Researcher: The target is the chemotaxis protein CheY from Thermotoga maritima: MGKRVLIVDDAAFMRMMLKDIITKAGYEVAGEATNGREAVEKYKELKPDIVTMDITMPEMNGIDAIKEIMKIDPNAKIIVCSAMGQQAMVIEAIKAGAKDFIVKPFQPSRVVEALNKVSK

The starting antibody Fv, numbered sequentially along each chain, is: VH: QVQLVQSGAEVKKPGASVKVSCKGSGYTFTDKLLHWVRQAPGQRLEWIGEIEPKSGSTYYNQKFKGRVTLTVDISASTAYMELSSLRSEDTAVYYCARTFMDVDLGVALDVWGQGTLVTVSS VL: DVVMTQSPLSLPVTPGEPASISCRSSQSADPDYPYQGPNWYLQKPGQSPQLLIYGGSNRASGVPDRFSGSGSGTDFTLKISRVEAEDVGVYYCMQRFQEHITFGQGTKVEIK

The two are predicted to dock like this:
Amino acid sequence: MGKRVLIVDDAAFMRMMLKDIITKAGYEVAGEATNGREAVEKYKELKPDIVTMDITMPEMNGIDAIKEIMKIDPNAKIIVCSAMGQQAMVIEAIKAGAKDFIVKPFQPSRVVEALNKVSK
Amino acid sequence: QVQLVQSGAEVKKPGASVKVSCKGSGYTFTDKLLHWVRQAPGQRLEWIGEIEPKSGSTYYNQKFKGRVTLTVDISASTAYMELSSLRSEDTAVYYCARTFMDVDLGVALDVWGQGTLVTVSS
Amino acid sequence: DVVMTQSPLSLPVTPGEPASISCRSSQSADPDYPYQGPNWYLQKPGQSPQLLIYGGSNRASGVPDRFSGSGSGTDFTLKISRVEAEDVGVYYCMQRFQEHITFGQGTKVEIK
């Protein structure tokens, strides 16, 4: 029930890795987006249970997308994807409404842990 | 029987462009990343870039950025690599290859095309 | 930029004897991230490269068990326990860090 995930990242390799982790953990990939604007559009269209959001994408960046999604659905469950050294941006994303974060390069167990925590 | 079948050999003059095709069969074309790799005579393998067929998203080796364009025609299950402003140093066999992904076991180029010889000579 | 350095670059062998190929990376691989590799490929004369080993030690489908991969950090090894005539060709190691792929120089294995 709370297992449909929208994956947002402009890097195809990163989305492919997350798709493999997510499906192996018994979650469903509801869709993908390559930028923040597409993420907001796909959120409305697909109504996913969880979003994984990369926070440094071009165009509408991930933090702006989090803010827009939270306007649409205040109960949205968003996990931030960050690179090492982005602590300030992670804090900003949490203030914007994100529920948790994961760090690239992805450890599968940490991603699954984050998914499980937000799906409750 | 997963296959990648490439277009035939090309002979080009310096300054021209070349477009090599790679047709995938035996699998869902949109499910796998594709890569292009070249090998000049007697030289190592050199990675050119990748494309995701579903989205058209690309990532290029910086050495080739500005001269290489990767595209796909999903309806034909075919990827293309176009290399412009050819030089004699671009004489090589060009390969396409697809990605096998298992985050627990590894990520690799598991199926390769037969290669396309591109010769650049005056 | 990651640099992959293979040793030796030329390896003459006698069939039936073991062979060992070294690959050293300028960036440390983490065993928690098998997608970084290394992977090992064999390019037989006149052929496309073929996958032998992925994720450091996993044999690809159809690859004989005389091939094995090992190592950690920056130092990796491909071993052939008993070389056969069909094993001649150029062996490449490969790593991937995020989107970028890097190949070693190749090791040419040939019969003495």

Modeller: Every structure and outcome here is a computed prediction, not a laboratory measurement.

Researcher: What happens with heavy p.Met101Phe/p.Val103Leu in CDR-H3, plus light p.Gln98Asp in CDR-L3?

Modeller: The design ranks far worse, so the start remains the current lead. Heavy Phe101 keeps methionine's contacts with target Phe13, Met16 and Met17, but heavy Leu103 loses target Ile21, Pro108 and a backbone hydrogen bond to Asp20. Light Asp98 only grazes target Met14, and heavy Asp102 loses its salt bridge to target Lys24. No single edit can be blamed.

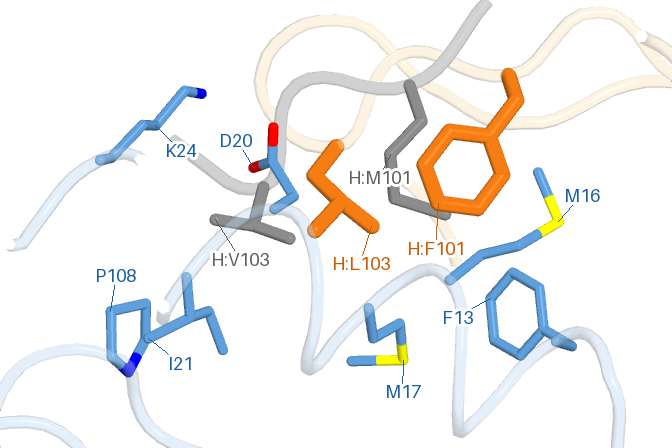
Heavy p.Met101Phe/p.Val103Leu near target Phe13, Met17 and Asp20, with old side chains gray, new ones orange and target residues blue. These views use one predicted model apiece and draw its polar contacts as dashes; some don't hold up in repeat predictions, and the text doesn't count them.

Researcher: And heavy p.Thr99Glu in CDR-H3?

Modeller: It ranks about the same and is not kept. Threonine has no steady contact, and glutamate merely brushes target Phe13. Meanwhile, heavy Val103 trades packing on target Met17, Asp20 and Ile21 for Lys24.

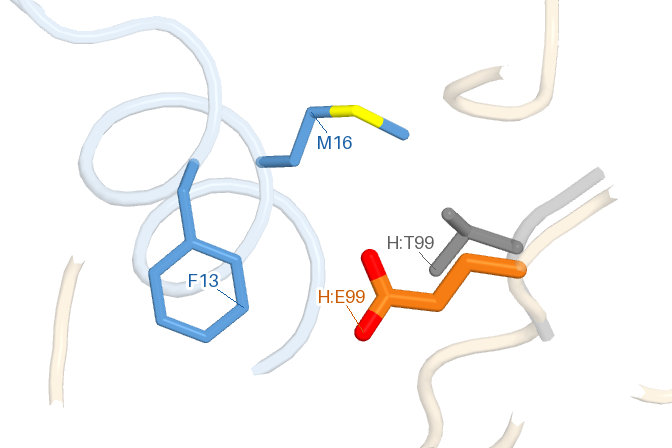
Heavy p.Thr99Glu beside target Phe13 and Met16.

Researcher: What does light p.Arg96Asn do in CDR-L3?

Modeller: The design is predicted to bind far more weakly. Both side chains touch target Phe13, but the antibody now docks differently. Arginine's reach or charge may help hold the original orientation.

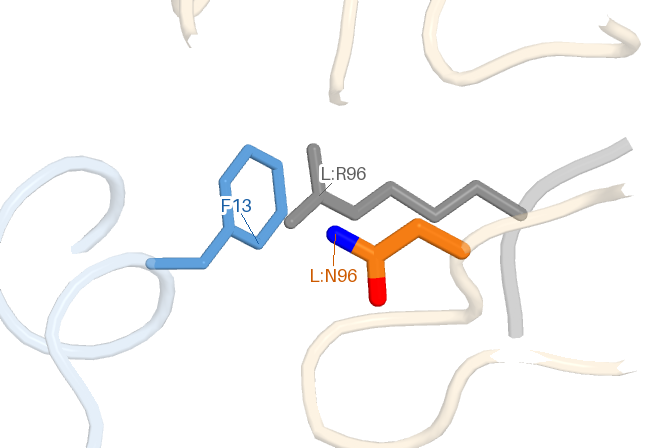
Light p.Arg96Asn beside target Phe13.

Researcher: How about light p.Gln98Phe?

Modeller: That ranks much worse. The ring keeps target Met14 and adds Pro105, but heavy Val103 leaves target Met17, and heavy Asp104 loses its salt bridge to target Lys24. Bulk here may unsettle CDR-H3.

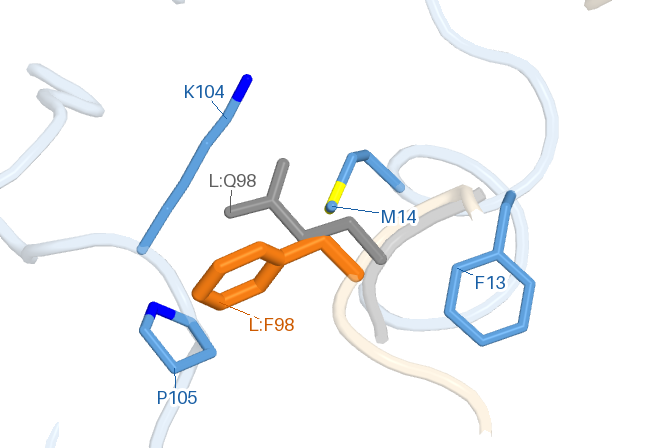
Light p.Gln98Phe near target Met14 and Pro105.

Researcher: What of heavy p.Met101Phe/p.Val103Ile with light p.Gln98Glu?

Modeller: The ranking hardly moves, and the current lead stays. Heavy Phe101 adds target Asp20, and light Glu98 adds target Pro105. Heavy Ile103 loses target Pro108 but preserves Ile21 and the hydrogen bond to Asp20. Branching near the backbone, shared with valine, may suit this spot, though this step does not isolate it.

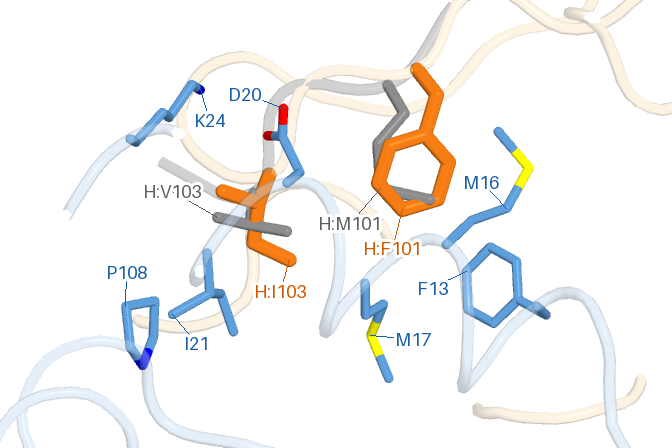
Heavy p.Met101Phe/p.Val103Ile near target Met17, Asp20 and Ile21.

Researcher: And heavy p.Ser55Gln in CDR-H2?

Modeller: Predicted binding is essentially unchanged. Serine skims target Arg15; the longer glutamine also approaches target Glu32, Thr34 and Glu38 without engaging any firmly.

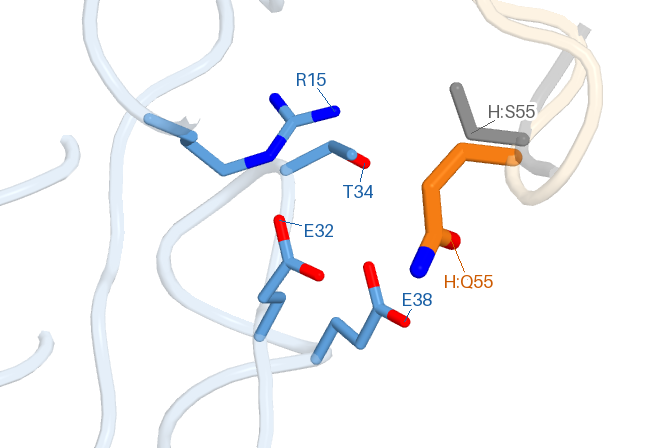
Heavy p.Ser55Gln near target Arg15, Glu32, Thr34 and Glu38.

Researcher: In the same loop, heavy p.Ser57Trp?

Modeller: It ranks worse. Where serine makes only glancing contact, tryptophan lies against target Asp10, Ala11 and Ala12 and hydrogen-bonds to the Asp10 backbone. Heavy Val103 loses target Pro108, but so it does in the previous, neutral step. The contacts leave this decline unexplained.

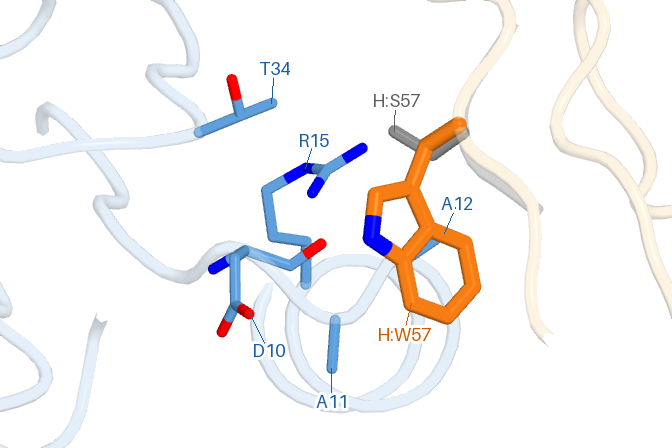
Heavy p.Ser57Trp near target Asp10, Ala11 and Ala12.

Researcher: What about heavy p.Asp102Gln with light p.Tyr35Met/p.Arg96Trp?

Modeller: Much weaker binding is predicted. The edits replace a salt bridge partner of target Lys24, a CDR-L1 ring against target Phe13 and Met17, and the arginine against Phe13. No reliable binding arrangement emerges, so the new contacts are unknown.

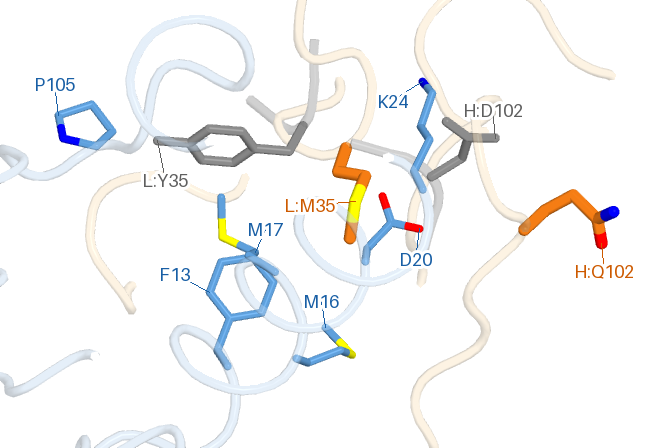
Heavy p.Asp102Gln and light p.Tyr35Met with target Phe13, Met17 and Lys24.

Researcher: How does heavy p.Val103Tyr fare?

Modeller: It ranks far worse. The backbone hydrogen bond to target Asp20 survives, but packing shifts from target Met17 to Lys24, which loses its salt bridge with heavy Asp104. The ring is probably too large for valine's niche.

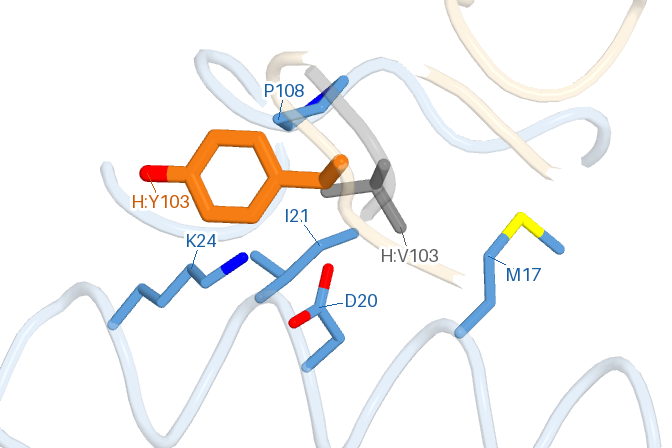
Heavy p.Val103Tyr among target Met17, Asp20, Ile21 and Lys24.

Researcher: And its neighbor, heavy p.Asp104Gln?

Modeller: It ranks about level with the current lead, which stays. Glutamine gives up the salt bridge to target Lys24 and takes over target Pro108 from heavy Val103. That bridge seems dispensable, so its loss alone is unlikely to explain the earlier declines.

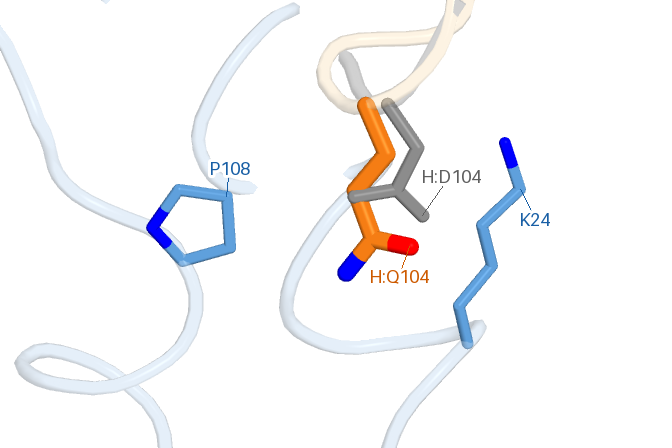
Heavy p.Asp104Gln near target Lys24 and Pro108.

Researcher: What comes of heavy p.Ser55Gln/p.Thr99Leu with light p.Tyr35Asn?

Modeller: There is no real change in rank, and none is kept. Light Asn35 retains target Met17 but loses Phe13, which heavy Met101 also leaves. Heavy Leu99 picks up that ring, perhaps compensating, while heavy Gln55 stays peripheral.

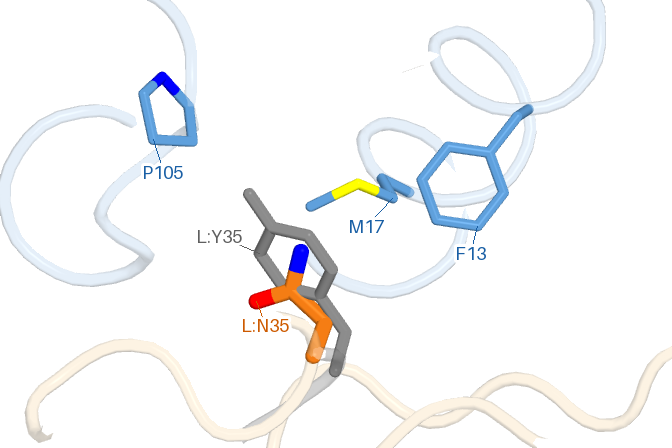
Light p.Tyr35Asn near target Phe13, Met17 and Pro105.

Researcher: And heavy p.Met101Leu?

Modeller: It ranks slightly better and becomes the current lead. Leucine keeps target Phe13, Met16 and Met17 and also reaches Asp20. Branched and less flexible than methionine, it may fit this hydrophobic helix face a little more snugly.

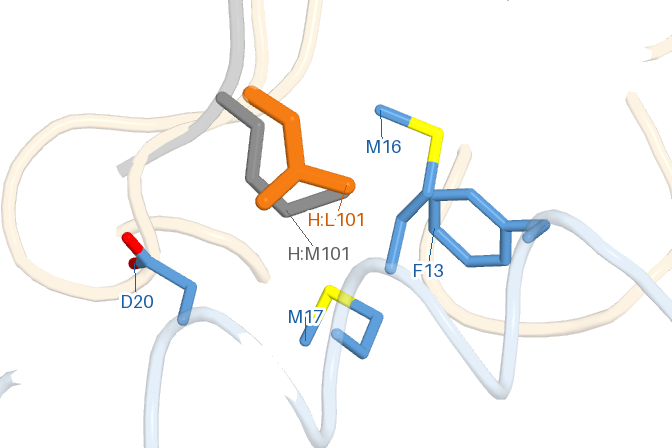
Heavy p.Met101Leu against target Phe13, Met16, Met17 and Asp20.

Researcher: On that background, what does light p.Gln98Asp do alone?

Modeller: The design is predicted to bind slightly more tightly, so the edit is carried forward. Glutamine rests against target Met14 and Pro105, whereas the shorter aspartate just brushes target Phe13 and Met14. Reduced contact does not explain the gain, but an edit from a losing combination can evidently help in another setting.

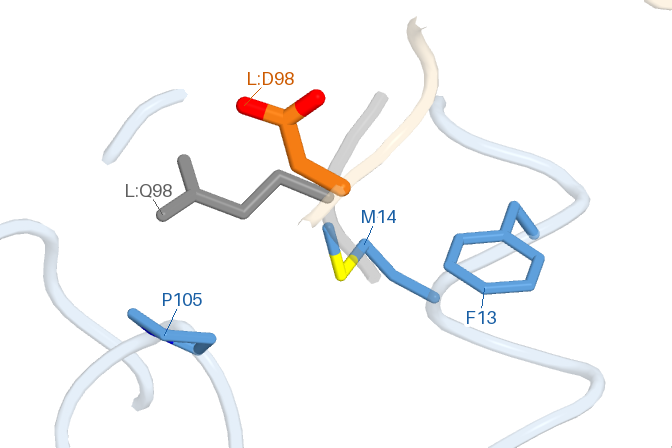
Light p.Gln98Asp near target Phe13, Met14 and Pro105.

Researcher: What about heavy p.Thr99Glu with light p.Gln36Arg/p.His100Thr?

Modeller: This step ranks better, and all three edits join the current lead. Heavy Glu99 packs against target Phe13, presumably through its methylene groups, where threonine only grazed target Met16. Light Arg36 in CDR-L1 firms up a faint contact with target Pro105. Light position 100 in CDR-L3 has no stable contact before or after. Elsewhere, heavy Lys54 gains a salt bridge to target Glu32, and light Tyr33 a hydrogen bond to target Gln107. The credit belongs to the set.

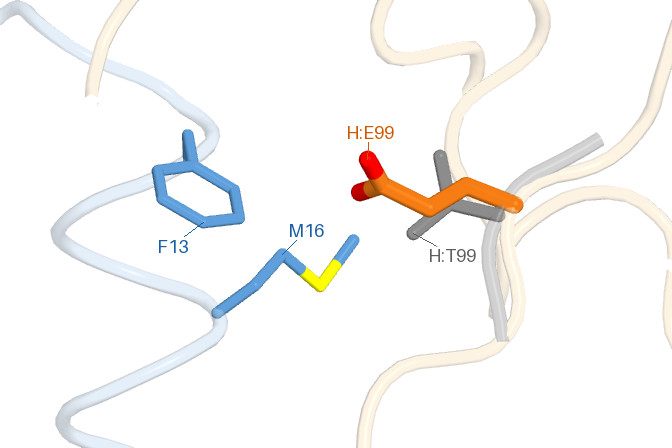
Heavy p.Thr99Glu near target Phe13 and Met16.

Researcher: And light p.Asp32Asn in CDR-L1?

Modeller: The rank holds steady, and aspartate stays. Both residues sit against target Gln107, suggesting that the charge matters little.

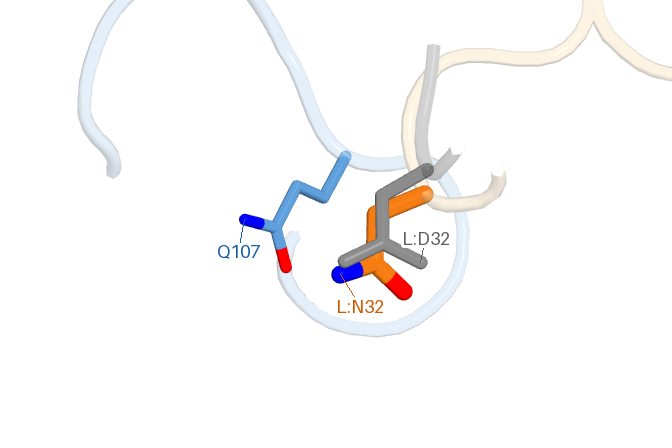
Light p.Asp32Asn beside target Gln107.

Researcher: How does heavy p.Lys54His in CDR-H2 compare?

Modeller: It is roughly a tie and is not adopted. Histidine loses the salt bridge to target Glu32 but also removes a positive charge near target Lys19. These effects may cancel.

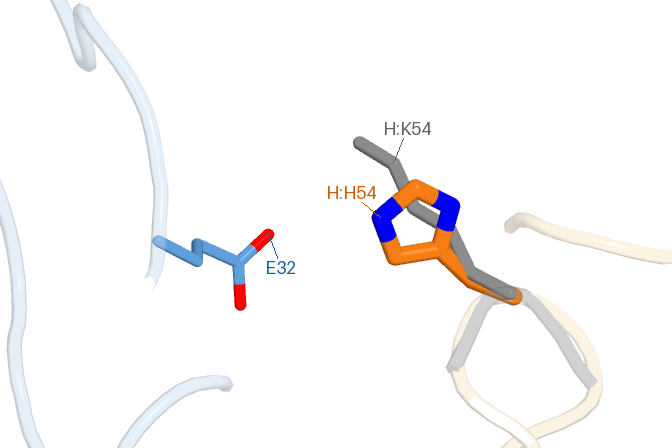
Heavy p.Lys54His beside target Glu32.

Researcher: What does light p.Tyr35Val do?

Modeller: Predicted binding is much the same, so tyrosine remains. Valine loses the hydrogen bond to the backbone of target Phe106, but keeps target Met17 and adds Phe13, while CDR-H3 sheds some packing. A smaller hydrophobic residue appears adequate.

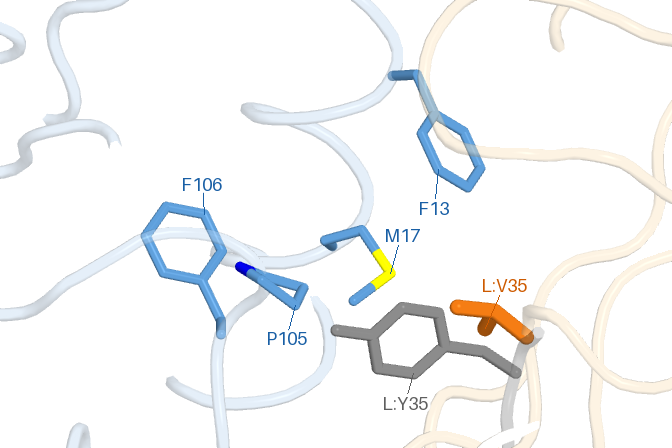
Light p.Tyr35Val near target Phe13, Met17 and Phe106.

Researcher: And the reversion, heavy p.Glu99Thr?

Modeller: It ranks slightly worse, so glutamate stays. Threonine touches target Met16 instead of Phe13, and light Tyr33 loses its hydrogen bond to target Gln107. Glutamate thus helps modestly here despite being neutral in the starting design, perhaps because it now meets Phe13 more closely.

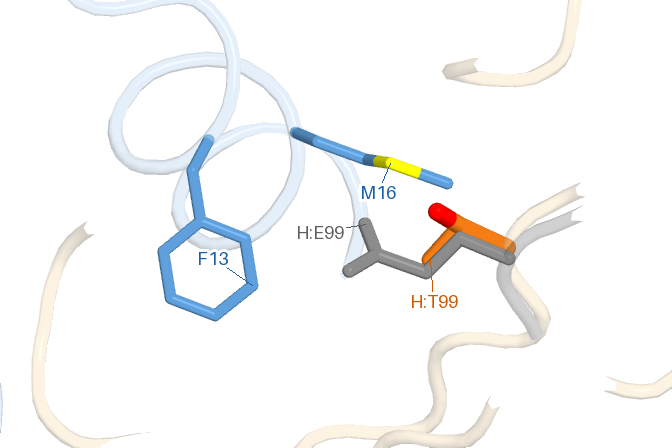
Heavy p.Glu99Thr near target Phe13 and Met16.

Researcher: Which design is best overall?

Modeller: The one with heavy p.Thr99Glu/p.Met101Leu and light p.Gln36Arg/p.Gln98Asp/p.His100Thr. It ranks far better than the start, with a confidently predicted interface.

Its sequence is: VH: QVQLVQSGAEVKKPGASVKVSCKGSGYTFTDKLLHWVRQAPGQRLEWIGEIEPKSGSTYYNQKFKGRVTLTVDISASTAYMELSSLRSEDTAVYYCAREFLDVDLGVALDVWGQGTLVTVSS VL: DVVMTQSPLSLPVTPGEPASISCRSSQSADPDYPYRGPNWYLQKPGQSPQLLIYGGSNRASGVPDRFSGSGSGTDFTLKISRVEAEDVGVYYCMQRFDETITFGQGTKVEIK

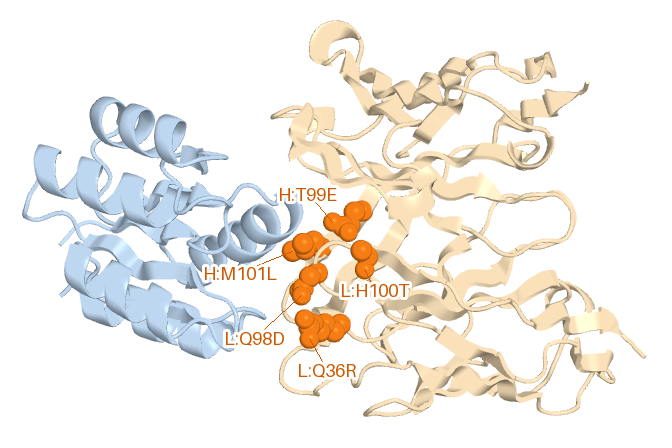
The final complex, with the target pale blue, the binder pale orange and changed side chains as orange spheres.

Researcher: What does this target want from a binder?

Modeller: The predictions favor closely fitting aliphatic side chains over the helix face formed by target Phe13, Met16, Met17 and Ile21. That means leucine at heavy 101 and valine at heavy 103, with its backbone hydrogen bond to target Asp20. Heavy Leu33, Glu99 and Val107 and light Arg96 also surround target Phe13.

Around this core, light Tyr33, Tyr35 and Arg36 cover the target loop from Pro105 to Gln107. Acidic heavy Glu52 pairs with target Arg15, and heavy Asp102 and Asp104 with target Lys24. Light 98 slightly prefers a small aspartate, while heavy 54, 55 and 104 and light 32 and 35 tolerate the replacements tried.

The predictions argue against replacing light Arg96, and against the large aromatics tried at heavy 57, heavy 103 and light 98, which make new contacts yet rank worse.